The binder covers a largely hydrophobic patch on a DUF4160 domain-containing protein from Bacillota. A helical stretch of the target forms most of this surface, with positively charged side chains at one end, and a strand and a loop near the C-terminus add to it. The binder is a 63-residue minibinder that lays two helices against the patch.

Target sequence: MGELTRFDNVRIYMNYMDTDRHQEPHFHIELSDGKEASISIATGKILAGRIDNRTHKIIIAWILIHKEELWDRWNKAVSGKNFGKIPPKINL

Starting binder sequence: DDDQFDIDVDDLSIEELADYLIKIKARMAIQLARGNMKRYARLKAKFEKAVKKLLKKLAENAQ

Structure prediction before any mutation:
Amino acid sequence: MGELTRFDNVRIYMNYMDTDRHQEPHFHIELSDGKEASISIATGKILAGRIDNRTHKIIIAWILIHKEELWDRWNKAVSGKNFGKIPPKINL
Amino acid sequence: DDDQFDIDVDDLSIEELADYLIKIKARMAIQLARGNMKRYARLKAKFEKAVKKLLKKLAENAQ
């Protein structure tokens, strides 16, 4: 498991070689209240778990911003390669 | 129709910025599919401004 980022009550991560249940490119989120979800990189839809609508909107917007970086991290994760975080980019 | 994106994004919350980004990206896709490149470019500039604002707010909340 490798953390991509965190903000507010949200932690975003990918598991290494995580193609068993969901073969489409995805990542996982964990909320501070213990709720978890899996999110499709391509669609932003919830593949498993549940999250509130506010959090889901923020995640969708975050995907739109970082789509290329998310695809890169996914390709590394499914190959068992180390991957870096996606930090907020203040000076874009 | 695209006038909804003429608002000042500086005062929007994280959730409102996320909504703005989702809506404007969908509208960009429509204009691109229609070949309306001038409207697409205007929307893209607004999208990029809102991206900078959202990322700044998220960075402030990262720790």

Every verdict on binding comes from a predicted interface, so structures and outcomes alike are computed rather than measured. Each candidate makes one or more swaps in the parent, meaning the best design so far, and is compared with it.

## Candidate 1

Problem: If A62→I were made in the binder's C-terminal loop, would predicted binding suffer?

Solution: No, it is predicted to hold steady. Alanine only grazes target R6 and F7, while isoleucine rests against F7. A contact made from a loop at the end of the chain may be too loosely held to add much. The parent stays.

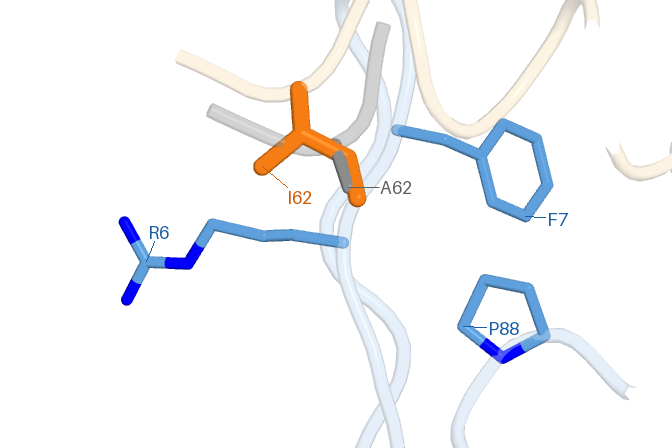
A62→I beside target R6, F7 and P88, with the old side chain gray, the new one orange and the target's residues blue. Only one of the repeated predictions is pictured each time, with dashes for its possible hydrogen bonds; the text goes by what most predictions agree on, which may be fewer bonds.

## Candidate 2

Problem: Does I14→A + L55→I, one swap in each binder helix, do anything to modelled binding at all?

Solution: Not really, the prediction is neutral. Binder I14 lies against target I58, whereas alanine only just reaches I58 and R54. At binder position 55, leucine meets target I65 and L92, and isoleucine meets K89 instead. The contacts do not explain why giving up this hydrophobic packing costs so little. Neither swap is kept.

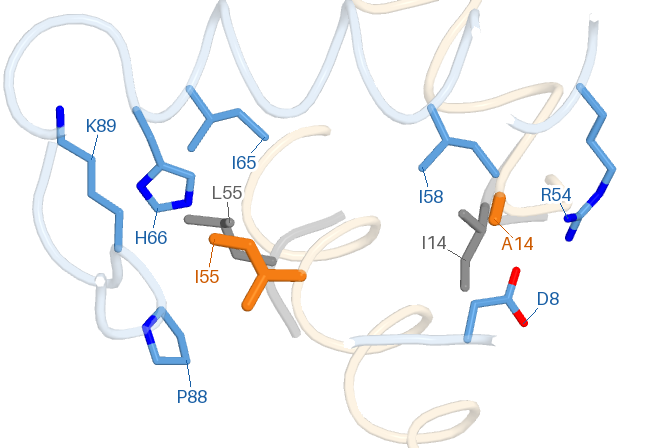
I14→A + L55→I, shown with target residues including R54, I58, I65 and K89.

## Candidate 3

Problem: Is I14→M, in the first helix, likely to strengthen predicted binding?

Solution: Yes, the model favors it. Both side chains sit against target I58, and the longer, unbranched methionine may adapt better to that hydrophobic neighbour, though the contacts alone show no clear reason. The gain comes even as binder D19 loses its packing and salt bridge with target K57. This candidate becomes the parent.

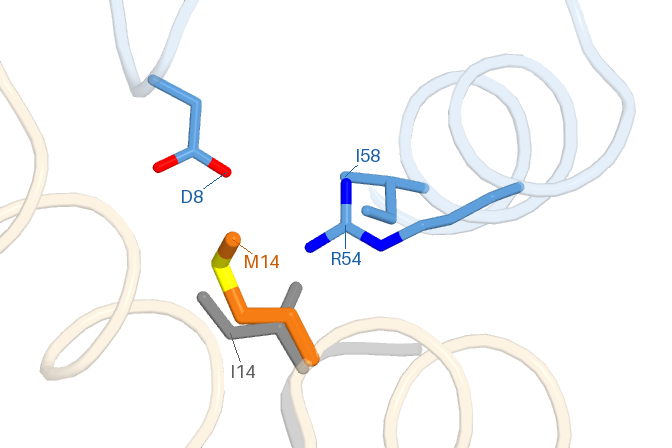
I14→M with target D8, R54 and I58.

## Candidate 4

Problem: Does E48→I + L58→M, both in the second helix, sacrifice computed binding strength?

Solution: No, predicted strength improves. Binder L58 touches target F7 and P88, while methionine keeps F7 and trades P88 for target I58 and W62. Its flexible, sulfur-containing chain plausibly suits this aromatic and aliphatic cluster. Binder E48 has no steady contact, and isoleucine there only brushes target L92.

Elsewhere, binder M14 reaches target F7, binder V51 reaches target I90, and binder D19 regains its salt bridge with target K57. Position 58 shows the larger change in contacts, but the swaps come together and neither can take sole credit. Both pass into the new parent.

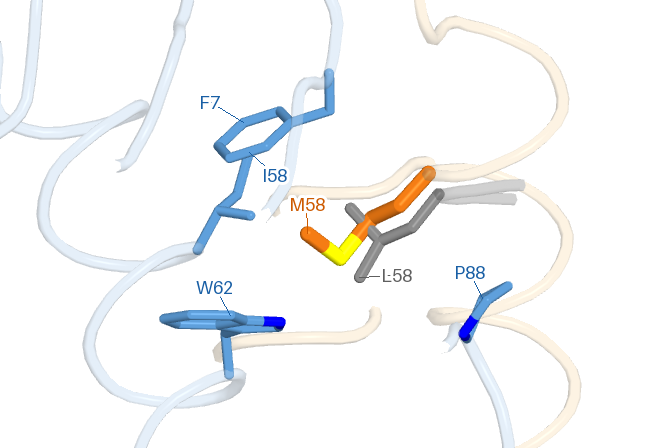
L58→M with target F7, I58, W62 and P88.

## Candidate 5

Problem: Weaker or stronger in the model: the binder with K52→V + M58→W in its second helix?

Solution: Neither, by prediction. Tryptophan keeps methionine's partners, adds packing with target T5, I12 and P88, and hydrogen-bonds to T5. Valine gives up the faint contact between binder K52 and target I90. Binder L55 picks up that target residue, while binder A62 loses target R6. The wider reach brings no net gain, and the parent stays.

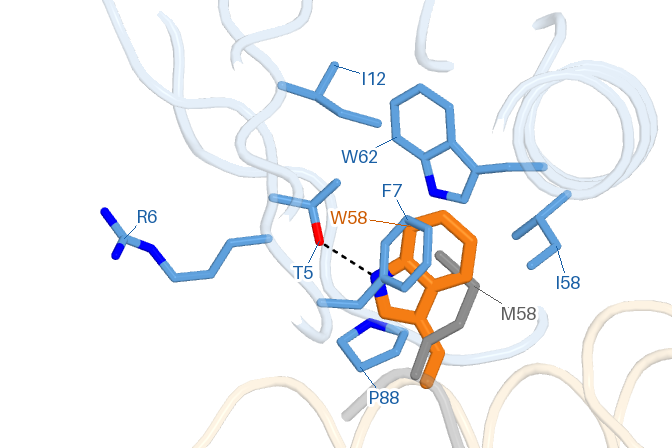
M58→W among target T5, F7, I12, I58, W62 and P88.

## Candidate 6

Problem: Assuming the V51→A variant were built, would it be expected to beat the parent at binding the target?

Solution: Most likely yes, according to the prediction. From the second helix, valine presses on target I65 and I90. Alanine keeps only I65, and binder F47, a turn away, now reaches I65 too. A smaller side chain may let the helix settle more comfortably against the target. V51→A is carried forward.

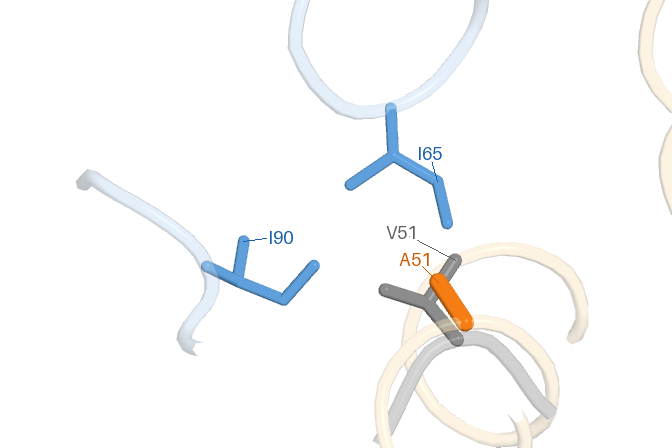
V51→A with target I65 and I90.

## Candidate 7

Problem: If F47→W were made in the second helix, would modelled binding suffer?

Solution: No, it is expected to stay level. Both rings lie against target L64 and I65, so the larger one finds no new partner. The parent keeps F47.

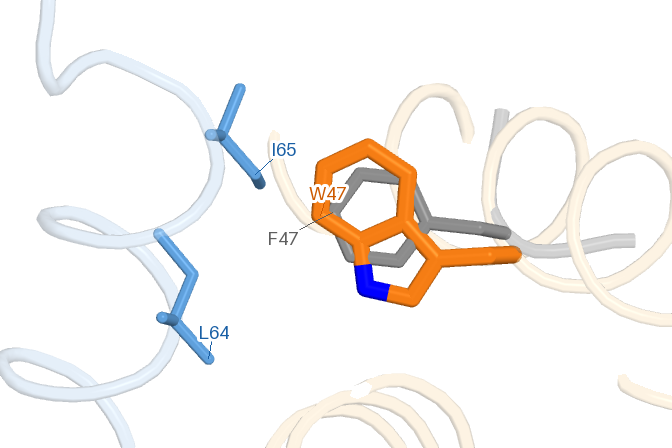
F47→W with target L64 and I65.

## Candidate 8

Problem: Does E15→L + D19→S, in the first helix, change predicted binding at all?

Solution: Not really, it comes out neutral in the model. Binder E15 and D19 each form a salt bridge with target K57, and both bridges disappear. Leucine still lies along target R54 and K57, as glutamate does, while serine hardly reaches K57. Salt bridges near water often contribute little, which may be the case here. The parent is unchanged.

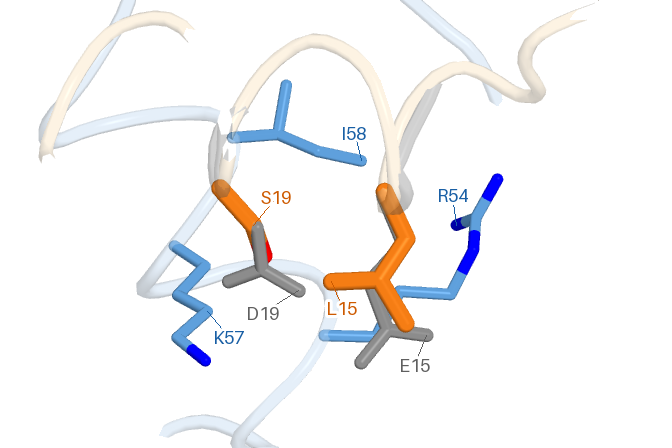
E15→L + D19→S with target R54, K57 and I58.

## Candidate 9

Problem: Is F47→R likely to strengthen computed binding?

Solution: No, it is predicted to be neutral. The phenyl ring's packing against target L64 and I65 gives way to a hydrogen bond from arginine to the L64 backbone. One interaction may offset the other, or this position may contribute little. The swap is not kept.

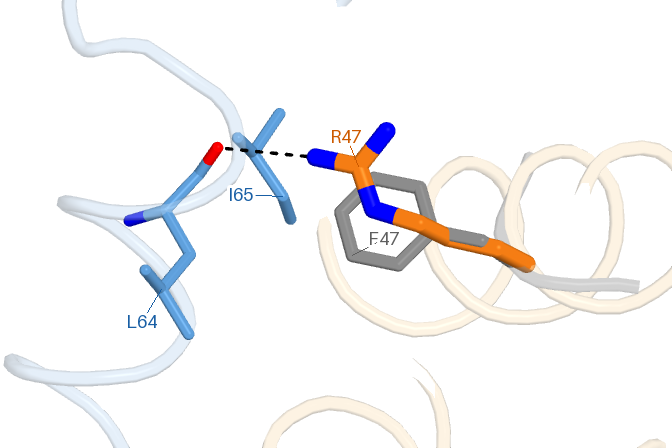
F47→R with target L64 and I65.

## Candidate 10

Problem: Does L21→F + A51→L, one swap in each helix, sacrifice modelled binding strength?

Solution: Yes, predicted strength falls sharply. Binder L21 rests on target A61, and phenylalanine extends to target I65 as well. Leucine at binder position 51 keeps alanine's contact with I65 and adds target I90.

The surroundings rearrange. Binder I22 gains target A61 and binder L54 gains target I65, but binder F47, L55 and M58 lose target I65, H66 and I58, respectively. The extra bulk around I65 probably shifts the second helix, although this pair cannot show which swap is responsible. Both are dropped.

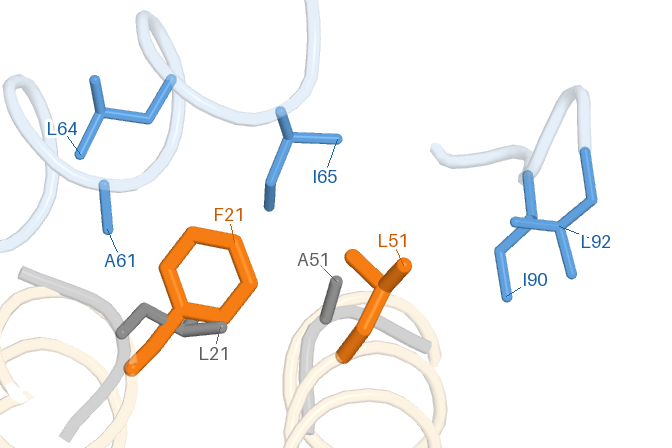
L21→F + A51→L with target A61, L64, I65, I90 and L92.

## Candidate 11

Problem: Weaker or stronger by prediction: the binder with A51→S?

Solution: Neither, the two are modelled as about equal. Serine keeps alanine's contact with target I65 and also touches I90. That a hydroxyl is tolerated beside these isoleucines suggests small size matters more here than hydrophobicity. The parent keeps A51.

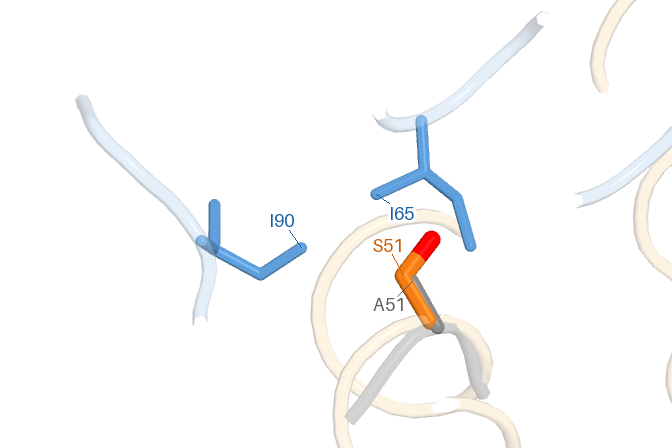
A51→S with target I65 and I90.

## Candidate 12

Problem: If a variant with M58→W alone were built, would it be expected to outbind the parent?

Solution: Probably not; they are predicted to be even. Tryptophan again covers methionine's partners, target F7, I58 and W62, and adds packing with T5 and I12 and a hydrogen bond to T5. The cost of accommodating a big, rigid ring may cancel those additions. M58 stays.

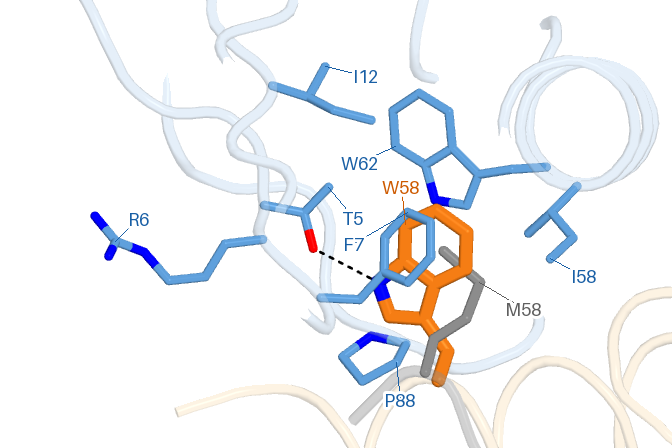
M58→W with target residues including T5, F7, I12, I58 and W62.

## Candidate 13

Problem: If E15→Q were made, would computed binding suffer?

Solution: No, it holds steady in the prediction. Glutamine stays against target R54 but loses glutamate's packing and salt bridge with K57. As in candidate 8, the negative charge appears dispensable. The parent keeps E15.

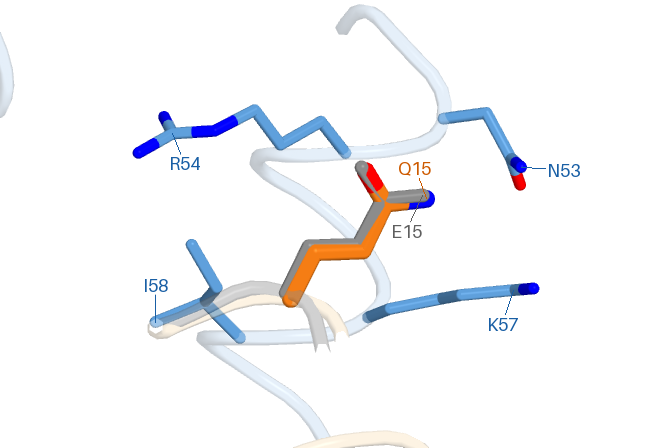
E15→Q with target N53, R54, K57 and I58.

## Candidate 14

Problem: Does F47→Y have any effect on predicted binding?

Solution: Not really, the computed effect is neutral. Phenylalanine sits against target L64 and I65, whereas tyrosine only skims those residues and I90. Together with the tryptophan and arginine results, this suggests that close packing from binder position 47 is optional. The parent stays.

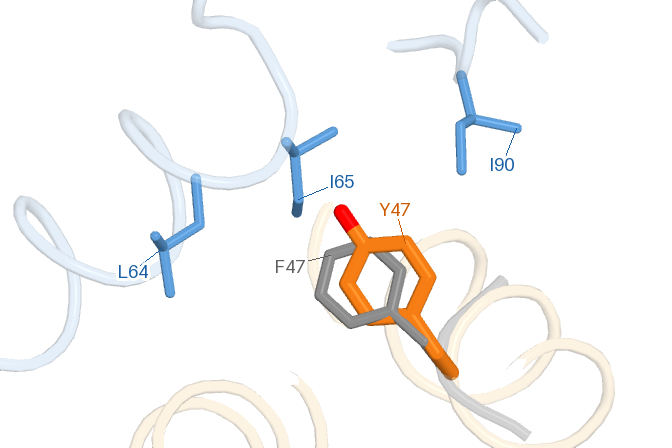
F47→Y with target L64, I65 and I90.

## Candidate 15

Problem: Is D19→L + A51→L likely to strengthen modelled binding?

Solution: No, it is predicted to weaken it greatly. In the parent, binder D19 pairs with target K57 and binder A51 touches target I65. The candidate cannot be placed reliably on the target, so its contacts are unknown. A51→L is common to both large losses, and D19 is replaced without penalty in candidate 8. Crowding at position 51 is therefore the likelier cause, though that swap is not tested alone. Neither swap is kept.

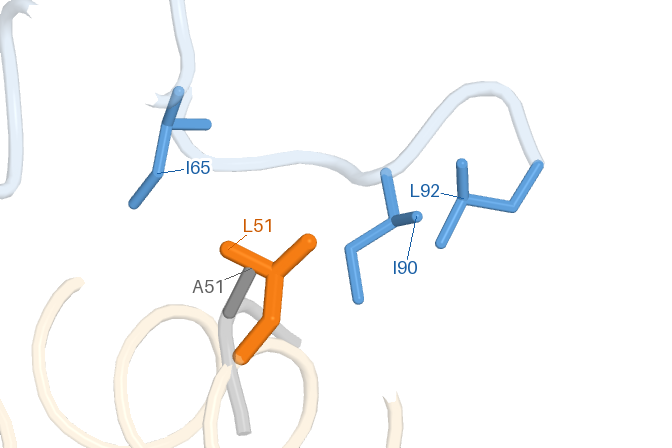
A51→L with target I65, I90 and L92.

## Candidate 16

Problem: Weaker or stronger as computed: the binder with K25→Y in its first helix?

Solution: Neither, in the model. Lysine and tyrosine both lean on target L64, where a hydrocarbon stem and an aromatic ring seem to serve equally well. The parent keeps K25.

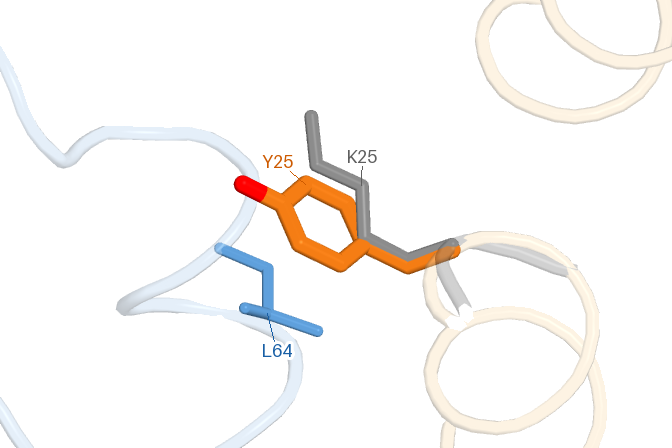
K25→Y with target L64.

## Candidate 17

Problem: Assuming the D19→Q variant were built, would its expected binding beat the parent's?

Solution: Probably not; the prediction puts them level. Aspartate lies against target K57 and forms a salt bridge with it, while glutamine makes only glancing contact. This again suggests that the charge pair adds little. The parent stays.

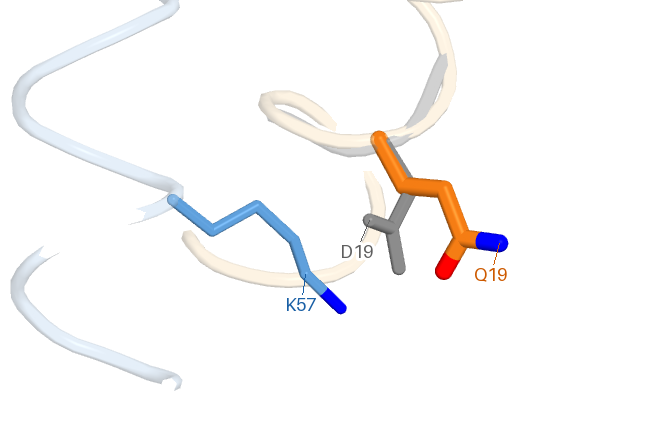
D19→Q with target K57.

## What the target wants

The best design overall is candidate 6, which carries I14→M + E48→I + V51→A + L58→M and is predicted to bind far better than the starting design.

Final binder sequence: DDDQFDIDVDDLSMEELADYLIKIKARMAIQLARGNMKRYARLKAKFIKAAKKLLKKMAENAQ

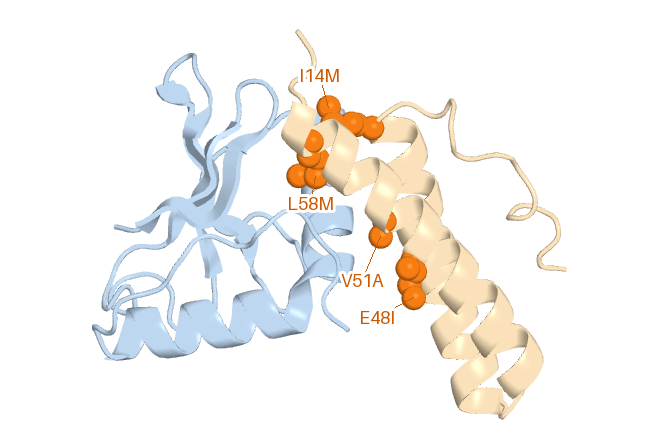
The whole final complex, with the target pale blue, the binder pale orange and the side chains that differ from the start as orange spheres.

The predictions favor a well-fitted hydrophobic face. On the binder's first helix, M14, A18, L21 and I22 cover target K57, I58, I60 and A61, with methionine preferred to isoleucine at position 14. On the second, binder L55 meets target I65, H66, P88 and K89, and binder M58 reaches target F7, I58 and W62. That methionine is favored jointly with binder I48, and tryptophan offers nothing further. Binder position 51, facing target I65, does best when small: alanine beats valine, and serine matches alanine.

The model is more relaxed about binder positions 15, 19, 25, 47 and 62, and it does not require salt bridges to target K57. What it disfavors is added bulk around target I65, with leucine at binder position 51 the main suspect. Extra contacts alone do not raise predicted binding, so the predictions favor flexible hydrophobic side chains near target I58 and room left beside target I65.